A nanobody against a bacterial DUF2203 domain-containing protein

The surface our nanobody covers combines helices, strands and an arginine-rich stretch near the N-terminus of the target, a bacterial DUF2203 domain-containing protein.

Here is the target: MRRRRRKPFQRYFTVAEANALIPELQKQILRLQAMLERLREEYGEKAQQVFQLEQRNGHPPEWEPSSVAEAIHKAVDELHTMGVILRDVEYGIVDFPHLRDGREVFLCWKLGEERVRYWHELNTGFNARKPLTEE

And here is the starting binder: EVQLVESGGGTVQPGGSLRLSCEVSGTDYDIYGMGWDRQAPGKQRELVATIYDWGLIYYADSVKGRFAISRDKDKNTVYLEMNNLKPEDTAVYYCDVTLITGNPAEKERSWGQGTQVTVSS

In silico complex, binder last:
């Protein structure tokens, strides 16, 4: 059985490049959190049912939860277009593809942290973060 | 090649419960989302529920309040708790996964082979 070959990431960030994105990431994540909170307040838990845009193929629901859902998916897509990966919207966790000693890893940043100080292996997450200074 | 293994299907009476599970293996790609589709005989496949890695959950109107999706990230496994089952829920249930393959804005979707759920008196 043939394994699916890994495609390289579109972009690999240095620590300096990742730090340069923090002001924009903070802005976009806070905006995304505000959109989700507004959605929760207006539509309750039922509104979660309208967020699967990939399956809808251009036919939004009759009442406007689809326009908020589209804005939310667009905001996540905008983050991903920068080449970063949103891991957790509630805590604002973002990973940046990075090369460390020739290996692919993630630099990891959380909303509220002044700068990128941590990294972790591709198959791990936030709780497995290691300080950049230890390697 | 990515592999999806569904389990937990079966036959129950109306009002009964089942728990489906699906494990994703055979890939190094990051998971963007996991979910469940279903297809009843003579009907189109429909989305049932999706859980996005970054924190959003979606349910189809037909299952709201009765089904619950959850994920174990350590095991790359998604679950569907199905409660108060109705004859209309009879279908083959397919696990799906959406992967980030390289460019985080580019995603690829895969489905499992399905597990039968039958609700009959």
């Amino acid at each position: 059985m043939r394994r699916r070959r890994r495609k390289p990431f579109q972009r690999y960030f240095t620590v300096a490049e990742a730090n340069a994105l923090i002001p924009e990431l903070q802005k976009q994540i806070l905006r995304l959190q505000a959109m989700l909170e507004r959605l929760r307040e207006e539509y309750g838990e039922k509104a979660q049912q309208v967020f699967q845009l990939e399956q809808r193929n251009g036919h939004p629901p009759e009442w406007e939860p689809s326009s908020v859902a589209e804005a939310i998916h667009k905001a996540v897509d905008e983050l991903h277009t920068m080449g970063v990966i949103l891991r957790d919207v509630e805590y604002g966790i973002v990973d940046f593809p990075h090369l460390r000693d020739g290996r692919e890893v993630f630099l990891c940043w959380k909303l509220g942290e002044e700068r990128v100080r941590y990294w972790h292996e591709l198959n791990t997450g936030f709780n497995a973060r290691k300080p950049l200074t230890e390697e | 090649e990515v592999q999806l293994v569904e389990s937990g299907g079966g036959t129950v009476q109306p009002g009964g419960s089942l728990r489906l599970s699906c494990e994703v293996s055979g890939t190094d790609y990051d998971i963007y989302g996991m979910g469940w589709d279903r297809q009843a005989p003579g009907k189109q496949r429909e989305l049932v529920a999706t859980i996005y890695d970054w924190g959003l959950i979606y349910y189809a109107d037909s299952v709201k309040g009765r089904f619950a999706i959850s994920r174990d990230k350590d095991k790359n496994t998604v679950y569907l708790e199905m409660n108060n089952l109705k004859p209309e829920d009879t279908a083959v249930y397919y696990c799906d996964v959406t992967l980030i393959t390289g460019n985080p804005a580019e995603k690829e979707r895969s489905w499992g082979q399905g597990t039968q759920v039958t609700v009959s008196s």

The structures and binding effects, however believable, are all computed rather than measured. Numbering runs sequentially along each chain, not by an antibody scheme. Every substitution is in the binder, and each mutant is built on and compared with the baseline, our best design so far.

1. We begin with D28->G, Y32->L, L56->R and T101->I. D28 pairs with target R3 and holds R6, Y32 rests on target H80, L56 meets F51, and T101 grazes K7. The mutant's predicted hold is weaker, so the baseline stays. No reliable pose emerges; losing a salt bridge and burying a charge are both possible causes.

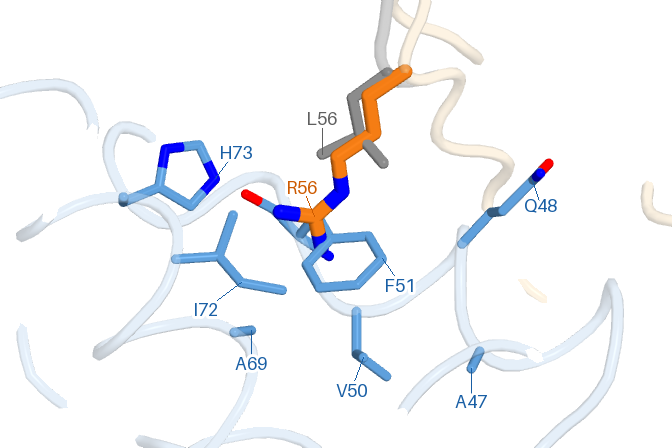
L56->R, overlaid on the baseline pose near target F51 and I72, with the old side chain gray, the new orange and target residues blue. Throughout, dashed lines are the polar contacts of just the one model drawn; the discussion ignores those that don't recur across predictions.

2. Next come Y58->D and P104->F. Y58 lies against target Q48, Q49 and Q52, while P104 nestles against target H80, G83, V84 and I85. The prediction is a large impairment, and we keep neither. The pose is uncertain, but phenylalanine may fit poorly where a compact proline shapes CDR3.

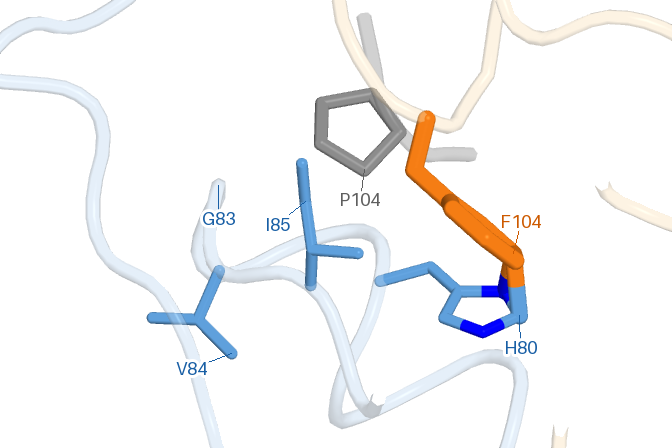
P104->F beside target H80, G83, V84 and I85.

3. Now take I57->T and I100->S. I57 brushes target Q48, and I100 leans on target I85. This mutant may well bind far less tightly, so we drop it. We have no trustworthy pose, though serine would plausibly give up nonpolar contact with I85.

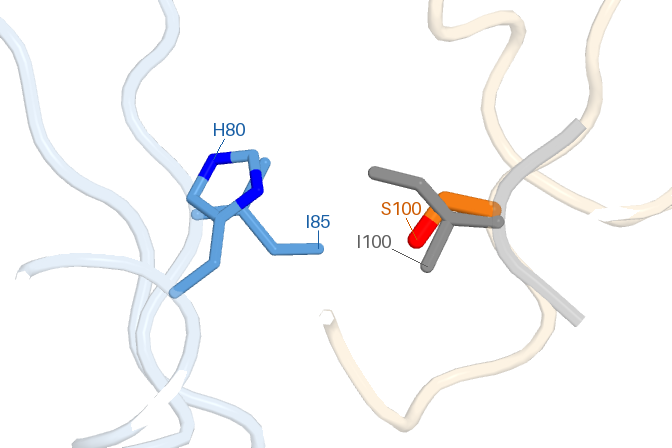
I100->S, overlaid on the baseline pose near target H80 and I85.

4. Consider W54->V with I100->Y. W54 covers target V76, L86 and V89, with a backbone hydrogen bond to V89; I100 touches target I85. The computed consequence is a large loss, and the baseline stands. Placement is unclear, but valine may be too small for that hydrophobic patch, or tyrosine too bulky beside I85.

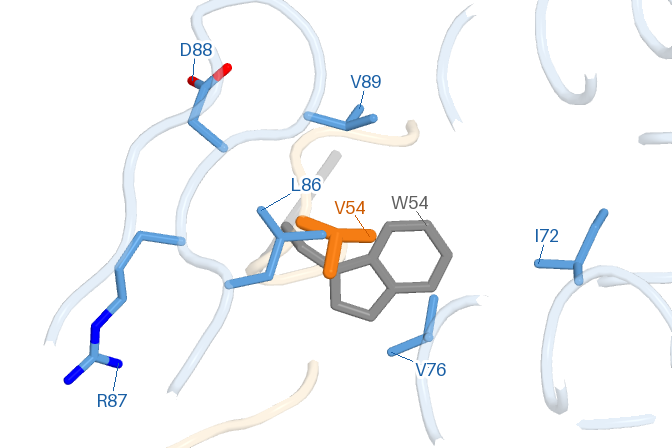
W54->V near target I72, V76, L86 and V89.

5. Here we combine D28->E, Y32->K, Y58->F and G102->W. D28 engages target R3 and R6, Y32 meets target H80, Y58 touches Q48, Q49 and Q52, and G102 skims K7 through Q10. This form is expected to grip far less tightly and is set aside. Without a dependable pose, crowding by tryptophan is just one candidate explanation.

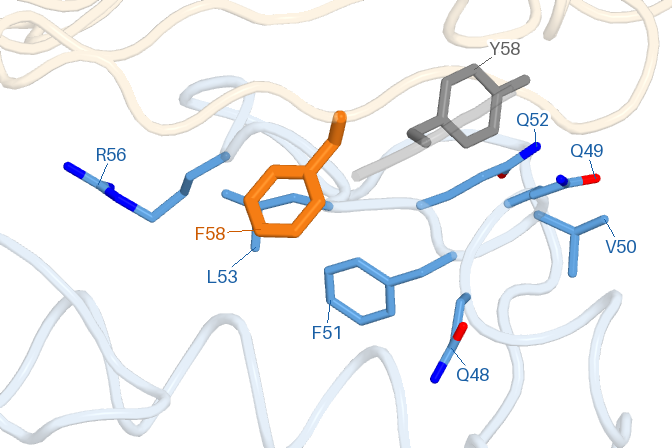
Y58->F near target Q48, Q49 and Q52.

6. We turn to Y29->V, D30->R, Y52->D and R109->H. Y29 touches target R6 and bonds to K7's backbone; D30 contacts target I85 and F106 and pairs with R87. Y52 grazes target H73, and R109 has no lasting partner. The modelled hold is much weaker, so nothing carries forward. The pose is unresolved, though arginine at 30 would presumably repel target R87.

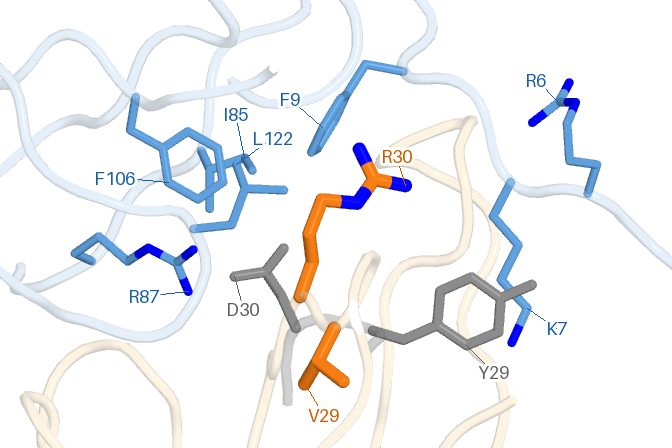
D30->R and Y29->V near target R6, K7 and R87.

7. Now we have I57->V and A105->Y, where I57 skims target Q48 and A105 sits against target H80. The prediction is a probable impairment, and the baseline remains. No convincing pose appears; perhaps tyrosine lacks room against that helix.

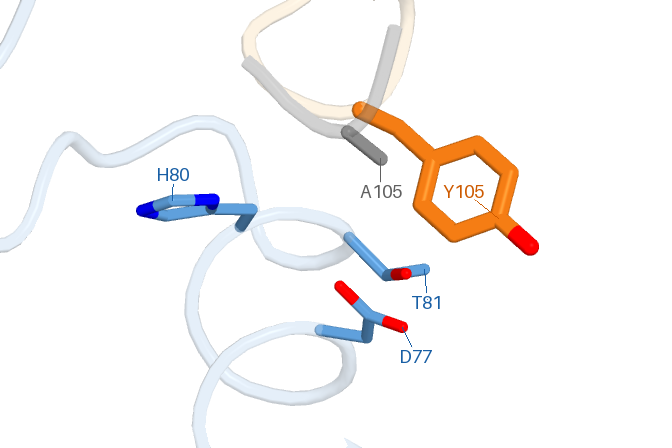
A105->Y beside target D77, H80 and T81.

8. Take D28->T with Y29->Q. D28 pairs with target R3, both residues touch target R6, and Y29 bonds to K7's backbone. The mutant may well bind much less tightly, and we discard it. Its placement is doubtful, but removing an acid beside so many arginines could be costly.

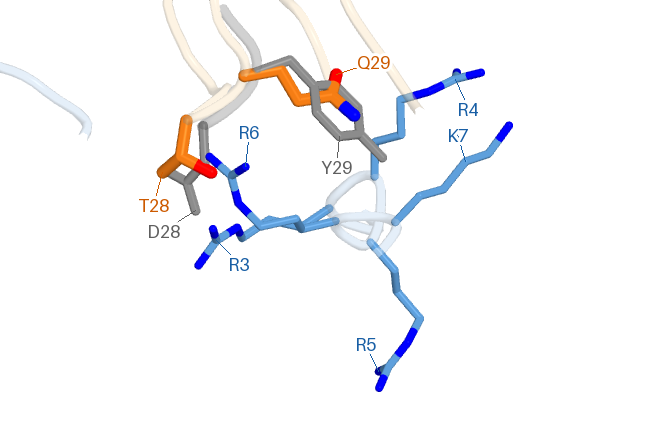
Y29->Q and D28->T, overlaid on the baseline pose along target R3 through K7.

9. Next are L56->M and I57->H. L56 rests on target F51, while I57 only brushes target Q48. The computed consequence is a gain, and this becomes the baseline. The pose shifts: M56 now meets target L36 and I72, and H57 has no stable contact. Flexible, nonpolar methionine probably suits these helical side chains, although the substitutions are not tested separately.

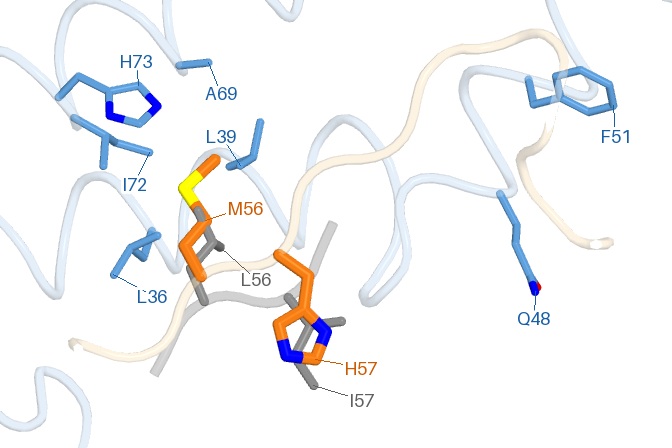
L56->M and I57->H near target L36, L39, Q48 and I72.

10. We now make Y29->D and Y58->L. Y29 lies along target R6 and K7, bonding to K7's backbone, while Y58 currently has no consistent partner. This form is predicted to grip more tightly, so both carry forward. In a shifted pose, D29 forms a salt bridge with target R4 and L58 touches target Q49. Binder D28 also pairs with target R3, Q3 meets target M1, and L47 meets target F51. Added negative charge plausibly complements the basic N-terminus, but leucine may contribute too.

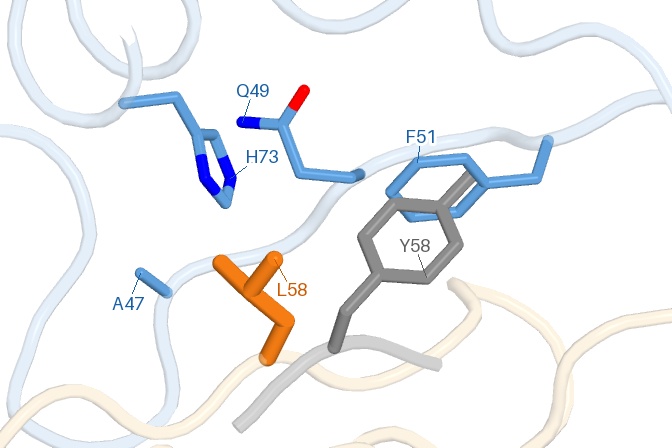
Y58->L near target A47, Q49, F51 and H73.

11. Consider D53->T, W54->F, H57->I and E106->V. D53 grazes target R87 and H57 grazes target A47. W54 covers target I72, V76, L86 and V89, while E106 has no regular contact. The predicted hold is stronger, giving a new baseline. F54 keeps tryptophan's partners and its backbone bond to V89, suggesting that a smaller aromatic suffices. T53 still skims R87; I57 and V106 make no lasting contact. Binder K107 gains a hydrogen bond to target H80, while L47 leaves target F51. These contacts do not single out a cause.

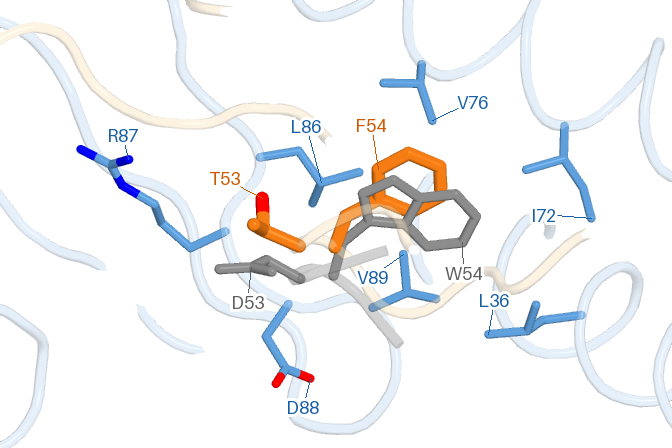
W54->F and D53->T near target V76, L86, R87 and V89.

12. Next come L58->Q and K107->E. L58 now rests on target A69, and K107 pairs with target D77 and hydrogen-bonds to H80. We have a large predicted impairment and keep neither. No credible pose results, but glutamate would likely turn attraction to D77 into repulsion.

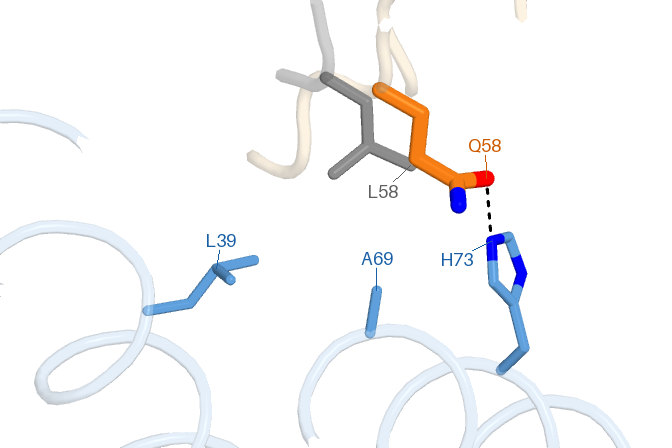
L58->Q near target L39, A69 and H73.

13. Take T27->A and Y32->L. T27 brushes target R4, and Y32 spans target V76 and H80. This mutant may well bind far less tightly, so the baseline holds. The pose is uncertain; leucine may be a poor stand-in for a flat ring against histidine.

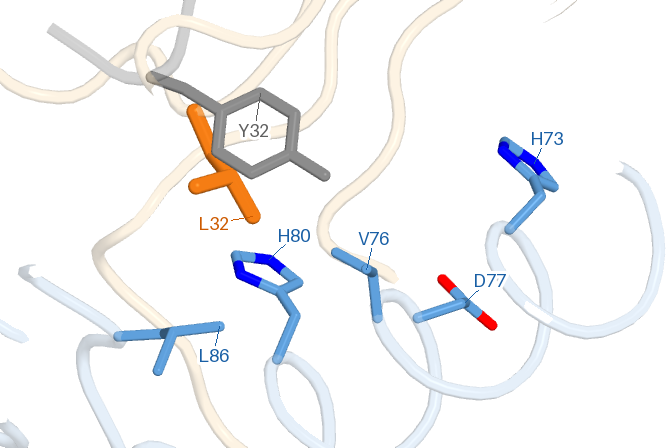
Y32->L near target V76, D77 and H80.

14. Now we pair Y32->D with P104->L. Y32 covers target V76 and H80, while P104 meets target H80, G83 and I85. The computed consequence is a large loss, and neither is retained. D32 only grazes H80. L104 keeps proline's partners and adds target F9 and V84; binder T27 reaches target R4, but I100 loses target I85. The extra contacts apparently cannot offset losing the ring, proline's rigidity, or both.

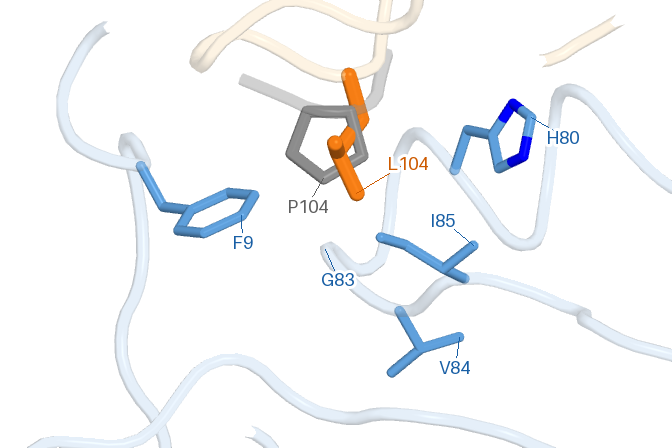
P104->L beside target F9, H80, G83, V84 and I85.

15. Here are D28->S, Y32->A, T53->V and K107->G. D28 holds target R6, Y32 covers target V76 and H80, T53 skims R87, and K107 engages target D77 and H80. This form is expected to grip far less tightly and is dropped. No firm pose emerges, plausibly because several supports disappear together.

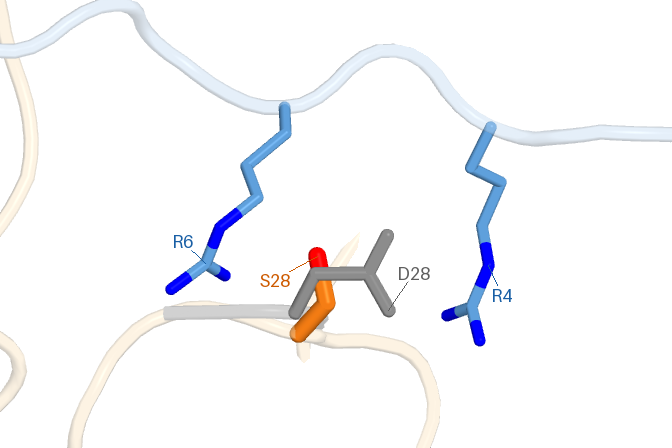
D28->S, overlaid on the baseline pose near target R4 and R6.

Our best design is therefore mutant 11, with a confidently modelled interface and far better predicted binding than the start. It carries Y29->D, D53->T, W54->F, L56->M, Y58->L and E106->V, with position 57 back to isoleucine.

Its sequence is: EVQLVESGGGTVQPGGSLRLSCEVSGTDDDIYGMGWDRQAPGKQRELVATIYTFGMILYADSVKGRFAISRDKDKNTVYLEMNNLKPEDTAVYYCDVTLITGNPAVKERSWGQGTQVTVSS

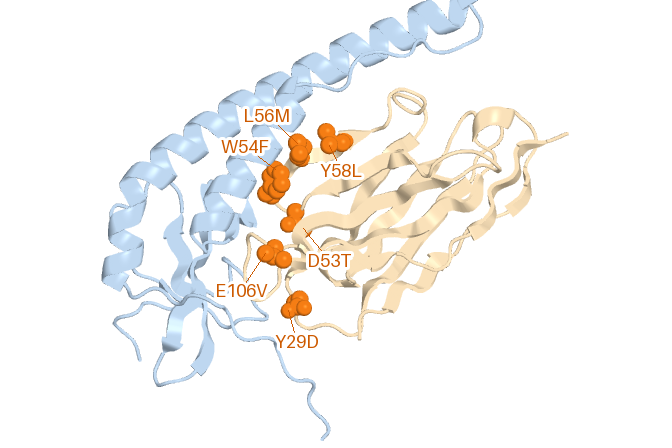
The final complex, with the target pale blue, the binder pale orange and side chains that differ from the start as orange spheres.

So what does this target want? The predictions favor a hydrophobic CDR2: an aromatic at 54 over target I72, V76, L86 and V89, methionine at 56 against target L36, L39, I72 and H73, and leucine at 58 on target A69. Around target H80 and I85, they favor binder Y32, I100 and P104, with a small residue at 105.

They also favor complementary charges. Binder D30 pairs with target R6 and R87, E108 with target K7, and K107 with target D77. Binder D28 holds target R6, and D29 is favored too, although its salt bridge does not persist in the final model.

The predictions argue against reversing charges at 30 or 107, shrinking 54 to valine, replacing Y32, or adding bulk at 102, 104 and 105. Since every mutant combines substitutions, these preferences remain inferences about individual positions.